User: The target is an ABM domain-containing protein from Chloroflexota.

Target sequence: MICYTTTFLAVPGFEKEVMTILREHVKQSKKEQGLIASQAYRSETEPRRFFVYHVFTDSADNDVRRATKFYGEYILASLHGMFDTESLLMDRYQPITEVDSRHLKTTGA

Starting minibinder: VSEKEIKKLFKEFIDAQAAVQKDNTDETEAVFWDANEKLSKAIANDKKARKIYFKVFREHYDQ

Structure prediction before any mutation:
Amino acid sequence: MICYTTTFLAVPGFEKEVMTILREHVKQSKKEQGLIASQAYRSETEPRRFFVYHVFTDSADNDVRRATKFYGEYILASLHGMFDTESLLMDRYQPITEVDSRHLKTTGA
Amino acid sequence: VSEKEIKKLFKEFIDAQAAVQKDNTDETEAVFWDANEKLSKAIANDKKARKIYFKVFREHYDQ
């Protein structure tokens, strides 16, 4: 199980557009095979800053490759010119605790 | 850049994205990155073009 994180600053004046695009992106991402969880957030202290995370299964090469392409490149592609590319930080995290997926188990069974 | 051109580039981008999601191959990836580059170049340095893009984006997803 791998968590991908993305954070960036919206270009000034495009914060609402970024929010709308991220809402749609998270909605569409739930159709992606191997996605366990995804959420998007806006910083309370830096109103132009956004944070998105995606948790994928790590079980198959195709799932990992698809996850990387879908969230590394496809997500940011939808934001065309609405975020400051120099502010972009992307990272990968391994879980150190169990992921609570009790409400997600009905789709995995 | 015109709204008509942005609608064309957006449709090509959406179609290419759907193709990669359906079958991720070297060919579908190449088409996606080409469509992405064309759309990005059309709007990257033009605030008016970015607002047109957002309008087209909303019209597509608010159906």

Advisor: All structures and binding effects discussed here are computed predictions rather than laboratory measurements.

User: Is the binder mutant Y61->R predicted to strengthen or weaken binding?

Advisor: Predicted to weaken it, so the starting design remains the incumbent. Y61, in the binder's third helix, rests against target E24. Arginine could in principle pair with that acid, but the mutant cannot be placed reliably on the target. An uncharged packing surface may matter more here.

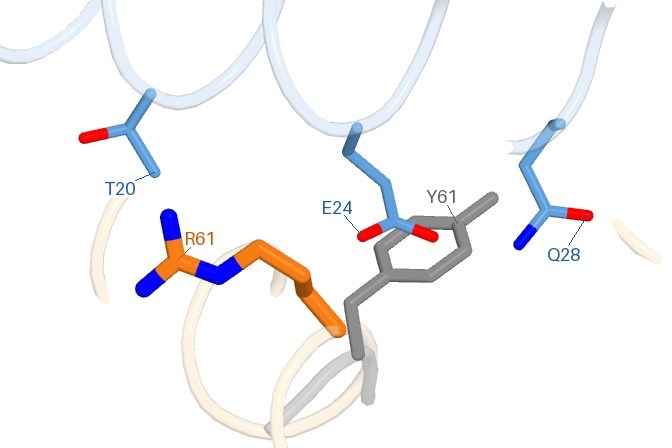
Y61->R laid onto the earlier pose near target T20, E24 and Q28, with the old side chain gray, the new one orange and target residues blue. Here and below, any dashes link polar atoms that lie close in one sampled model; some don't hold up in repeat predictions, and the text doesn't count them.

User: Does L39->T sacrifice binding strength?

Advisor: Yes, predicted strength is sacrificed, and L39 stays. This second-helix leucine leans on target H80, whereas the mutant has no dependable docking arrangement. Threonine is shorter, more polar and less suited to helices, any of which might contribute.

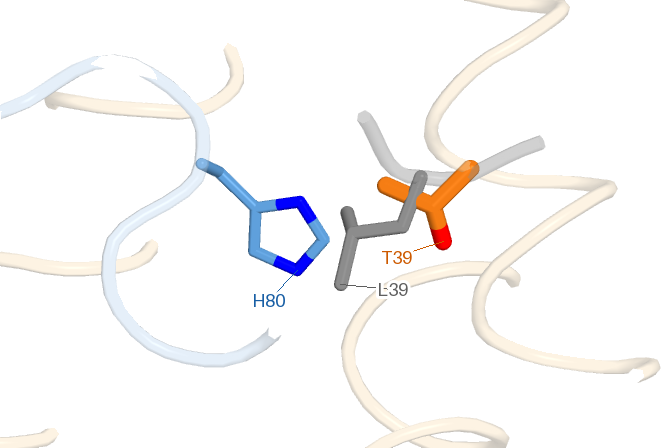
L39->T beside target H80.

User: I'm tempted to drop the mutant with R50->N and K51->V. Would that mean missing a better binder?

Advisor: No, drop it; predicted binding declines. Both original third-helix residues lie against target F14, and after the substitutions the binding geometry is uncertain. Their long carbon stems plausibly cover that ring, though either change could be responsible.

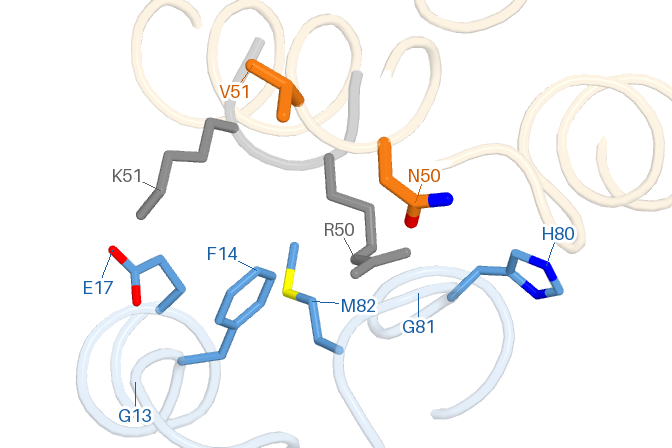
R50->N and K51->V near target F14, E17, G81 and M82.

User: Describe the change in predicted affinity from Y53->F with Y61->L.

Advisor: Predicted affinity holds about steady, and the incumbent stays. Binder F53 keeps tyrosine's contacts with target H80 and M82 but lacks the hydroxyl that hydrogen-bonds to the target's S78 backbone. L61 still meets target E24. Elsewhere, the backbones of binder N24 and T25 gain hydrogen bonds to target R66, so gains and losses may cancel.

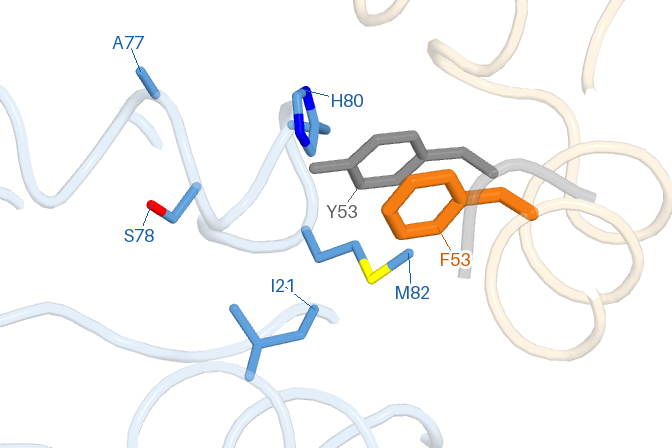
Y53->F among target S78, H80 and M82.

User: Do S40->Y and K51->R together undermine what the incumbent already does well?

Advisor: No, they are predicted to build on it, and this mutant becomes the incumbent. In the second helix, Y40 exchanges serine's hydrogen bond to target H80 for ring contact with H80 and G81. R51 stays against target F14 and adds a salt bridge to E17. Binder Q21 also hydrogen-bonds to target E32, and the loop bonds to R66 appear again. Broader coverage and charge pairing may both help, but neither substitution is isolated.

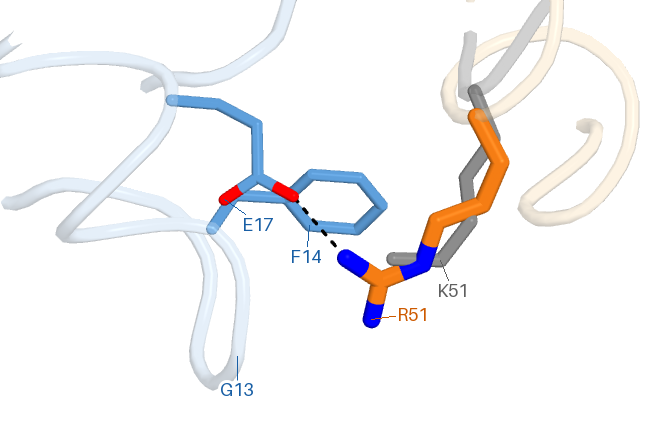
K51->R near target G13, F14 and E17.

User: Tell me plainly whether N36->D helps or harms binding.

Advisor: It helps greatly in the prediction, giving a new incumbent. Both asparagine and aspartate at this second-helix position hydrogen-bond to target H80. A carboxylate may be the stronger partner for histidine, particularly if the ring is protonated. Binder R50 also gains contact with target G81 and M82, and F54 with target I21, suggesting a snugger overall fit.

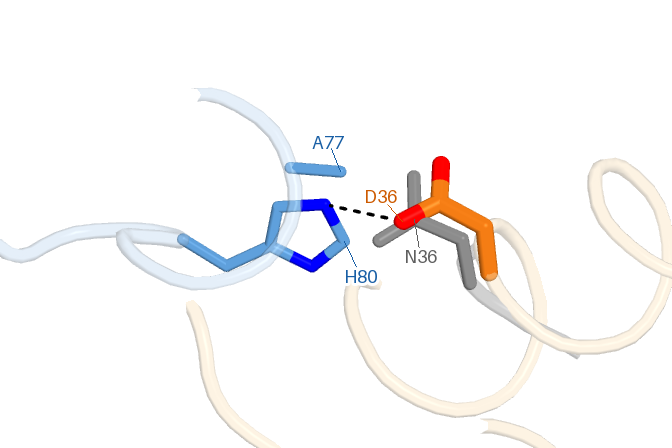
N36->D near target A77 and H80.

User: Is the combination F13->Y, N24->Q, Y53->F and F57->M predicted to strengthen or weaken binding?

Advisor: Predicted to weaken it sharply, with no trustworthy placement, so none is kept. In the incumbent, first-helix F13 covers target Y74, A77 and S78, while loop residue N24 hydrogen-bonds to R66. Binder Y53 bonds to the target's S78 backbone, and F57 meets I21 and E24. With so much altered at once, no single cause stands out.

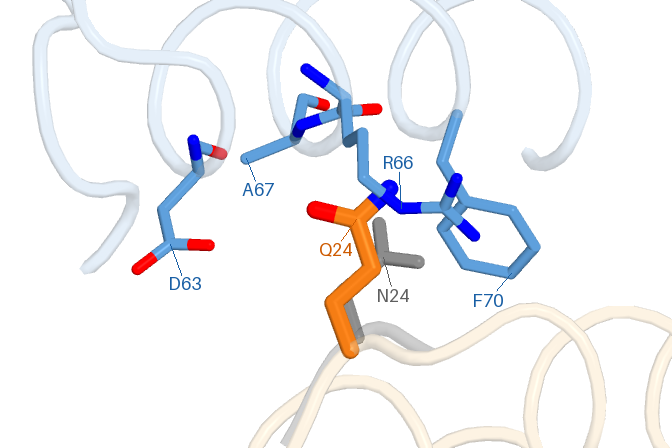
N24->Q laid onto the earlier pose near target R66, A67 and F70.

User: Does pairing F13->M with Y53->Q sacrifice binding strength?

Advisor: Yes, predicted strength drops steeply, and the incumbent stands. Binder M13 only grazes target S78, giving up Y74 and A77. Q53 loses the backbone hydrogen bond and merely brushes target S78 and M82. Flexible chains seem unable to fill the space the two rings occupy.

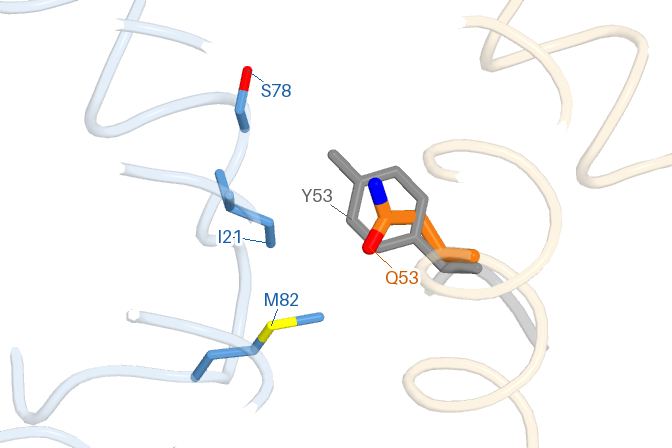
Y53->Q near target I21, S78 and M82.

User: Would skipping the mutant with Q21->Y, F32->I, F54->Y and F57->Y mean missing a better binder?

Advisor: No, skip it; predicted binding is far poorer and the pose is unresolved. The incumbent's Q21 hydrogen-bonds to target E32, its F32 lies against F70 and Y74, and its F54 and F57 gather around I21. Removing a ring or pushing hydroxyls toward a greasy patch could be costly, but these effects cannot be separated.

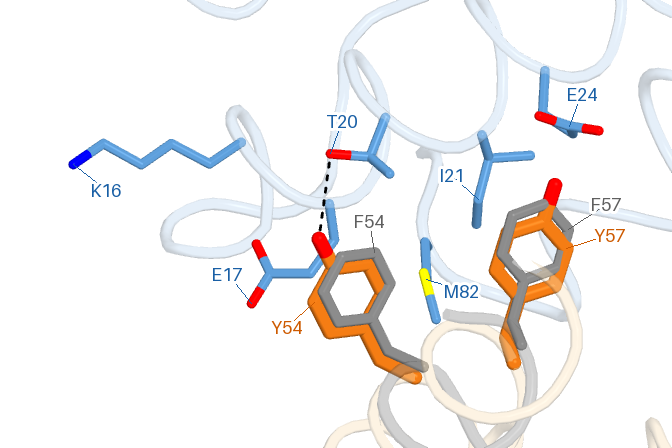
F54->Y and F57->Y near target E17, T20, I21 and E24.

User: How does predicted affinity change with F13->K and R51->K?

Advisor: Predicted affinity falls, so neither is adopted. Binder K13 hydrogen-bonds to the target's A77 backbone but gives up the ring's packing across Y74, A77 and S78. K51 preserves arginine's contacts with target G13, F14 and E17, which makes the lost ring the likelier cause.

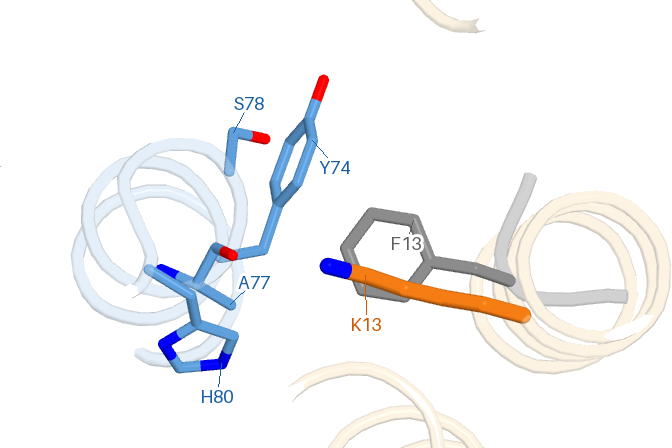
F13->K near target Y74, A77, S78 and H80.

User: Do I14->Y and I43->F undermine the incumbent's hold on the target?

Advisor: Yes, they are predicted to undermine it severely, and both isoleucines stay. Binder I14 only skims target Y74, while I43 sits against H80. The mutant finds no convincing pose. The larger rings may crowd the interface or the binder's own core.

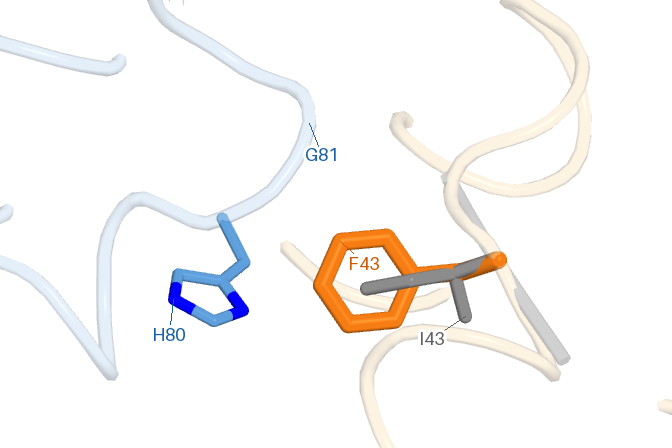
I43->F beside target H80 and G81.

User: Plainly, does I43->V with Y61->L help or harm?

Advisor: It is predicted to help, and this is the new incumbent. Binder V43 keeps the contact with target H80 using a smaller side chain. L61 retains target E24 but lets go of Q28, and binder Y53 gains packing against target S78. Less bulk may let the helices settle better, although the contacts do not show which substitution matters.

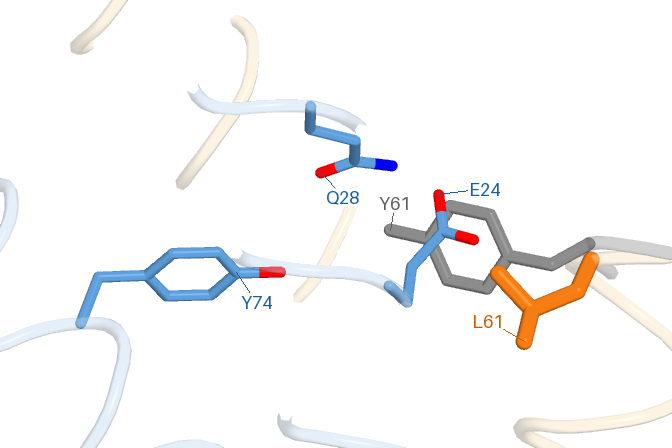
Y61->L near target E24, Q28 and Y74.

User: Is N24->E predicted to strengthen or weaken binding?

Advisor: Predicted to weaken it greatly, so N24 stays. This loop asparagine hydrogen-bonds to both the side chain and backbone of target R66. Glutamate makes only glancing contact with target R66 and K69, and binder T25 loses its bond to R66 too. A new salt bridge from binder E29 to target K69 does not compensate. Precise loop geometry apparently outweighs complementary charge.

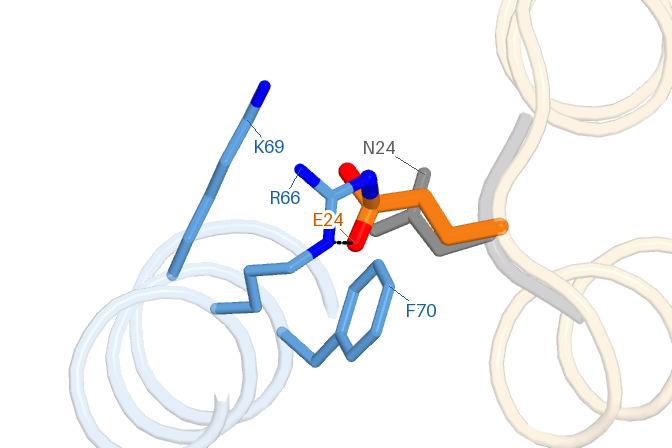
N24->E near target R66, K69 and F70, with the old binder laid onto the new pose.

User: Does combining Q17->K and R51->K sacrifice binding strength?

Advisor: No, predicted strength is roughly preserved, and the incumbent is unchanged. First-helix K17 lies against target F70 and Y74 as glutamine does, presumably through its carbon stem. K51 keeps the hydrogen bond to the target's G13 backbone, the F14 contact and the E17 salt bridge.

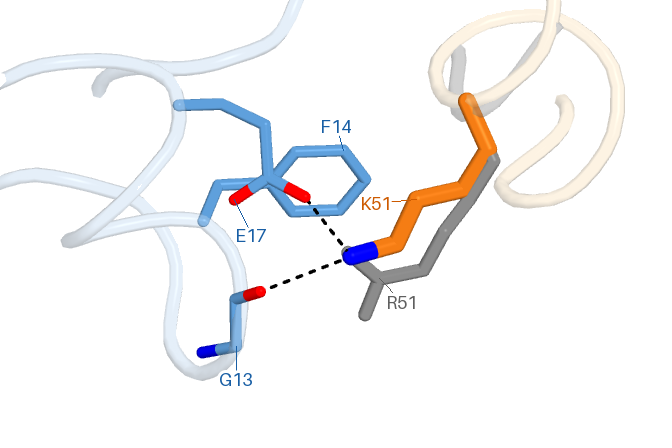
R51->K near target G13, F14 and E17.

User: If I leave out F13->Y with R51->Y, do I miss a better binder?

Advisor: No, leave it out; predicted binding declines. Binder Y13 still meets target Y74 and H80 but loses A77 and S78. Y51 touches target F14 and E17 without the salt bridge or the bond to G13. Either the added hydroxyl at 13 or the lost charge at 51 could account for the decline.

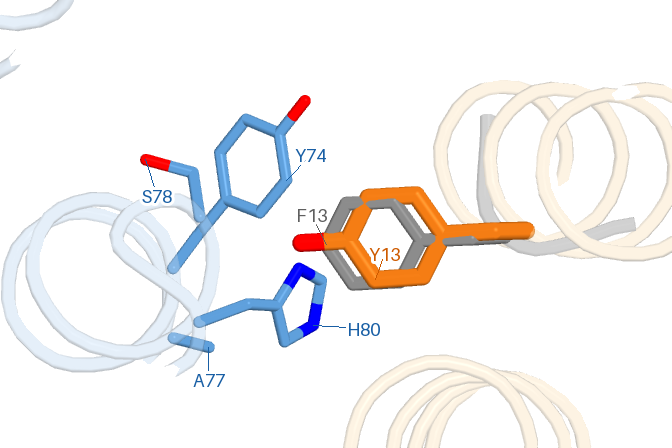
F13->Y near target Y74, A77, S78 and H80.

User: Describe the change in predicted affinity from F13->W, K47->R, R50->T and R51->K together.

Advisor: Predicted affinity rises, and the incumbent takes on all four. W13 covers target Y74, A77 and S78, though not H80. In the third helix, R47 stays against target F14 and adds a hydrogen bond to the P12 backbone. T50 loses arginine's bond to the target's G81 backbone but nestles against F14, G81 and M82. K51 retains only the F14 contact. Better shape matching may outweigh the lost polar contacts, but no substitution can claim the gain alone.

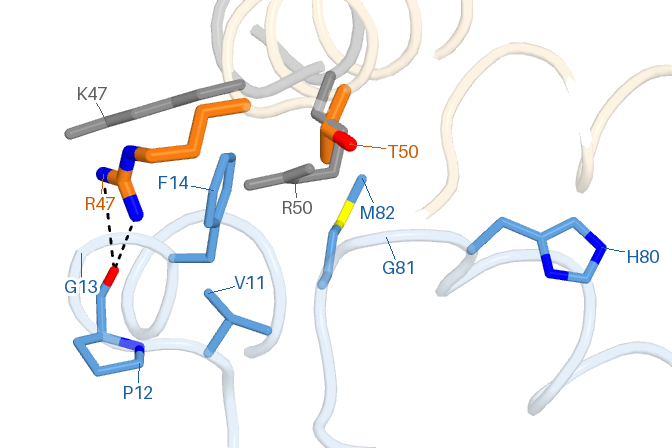
R50->T and K47->R near target P12, F14, G81 and M82.

User: Does E29->D undermine what the incumbent does well?

Advisor: Yes, it is predicted to undermine it heavily, and E29 stays. This second-helix glutamate forms a salt bridge with target R66 and lies against F70, despite the like charge of nearby E73. Aspartate pairs with target K69 instead. Binder N24 loses its backbone bond to R66, while V20 and W13 lose target F70 and Y74, respectively. The extra methylene seems necessary to hold this region in register.

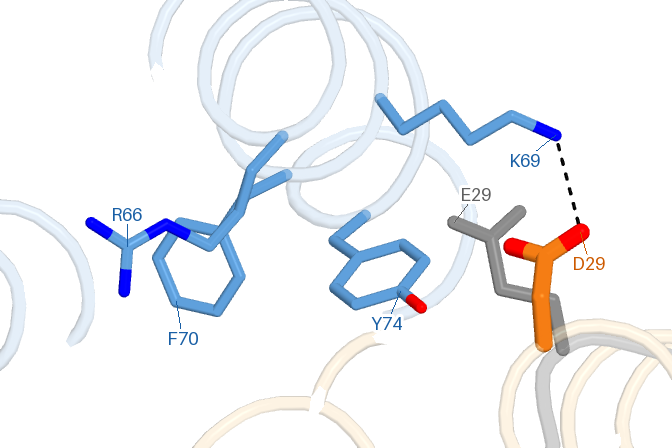
E29->D near target R66, K69 and F70.

User: Tell me plainly whether Q21->M helps or harms binding.

Advisor: Neither, really; predicted binding is about the same, so Q21 stays. In this incumbent, the first-helix glutamine has only marginal contact with target E32 and F70. Methionine rests against F70, evidently with little net benefit.

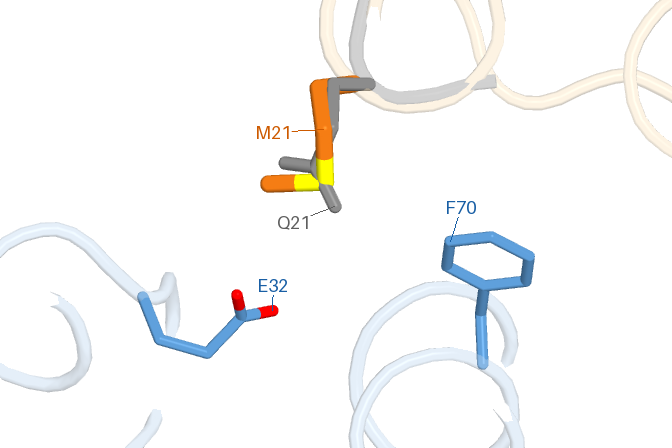
Q21->M near target E32 and F70.

User: Which design comes out best overall?

Advisor: The current incumbent, which has a confidently modelled interface and is predicted to bind far better than the start. It carries F13->W, N36->D, S40->Y, I43->V, K47->R, R50->T and Y61->L, with position 51 back to lysine.

Final sequence: VSEKEIKKLFKEWIDAQAAVQKDNTDETEAVFWDADEKLYKAVANDRKATKIYFKVFREHLDQ

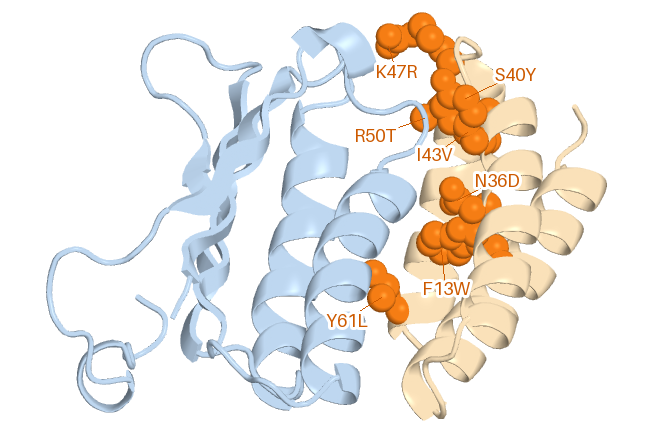
The final complex, with the target pale blue, the binder pale orange and side chains that differ from the start as orange spheres.

User: What does this target want from a binder?

Advisor: The predictions favor aromatic coverage of the target's F70-to-M82 stretch, supplied by binder W13, F32, W33 and Y53, with F54 and F57 against target I21. Around target H80 they favor aspartate at binder position 36, the clearest single gain, accompanied by Y40 and a compact aliphatic residue at 43. Target F14 suits long basic side chains at 47 and 51, with threonine fitting at 50. Target R66 is held by the binder's N24 and T25 loop and the acids D26 and E29, where exact reach appears crucial.

The single substitutions to avoid are N24->E, E29->D, L39->T and Y61->R. Mutants that replace the ring at 13 with a flexible chain, or add rings at 14 and 43, also fare poorly, though that evidence comes from combined changes. Overall, the predictions favor charged groups that preserve the surrounding packing and hydrogen bonds; an opposite charge nearby is not enough.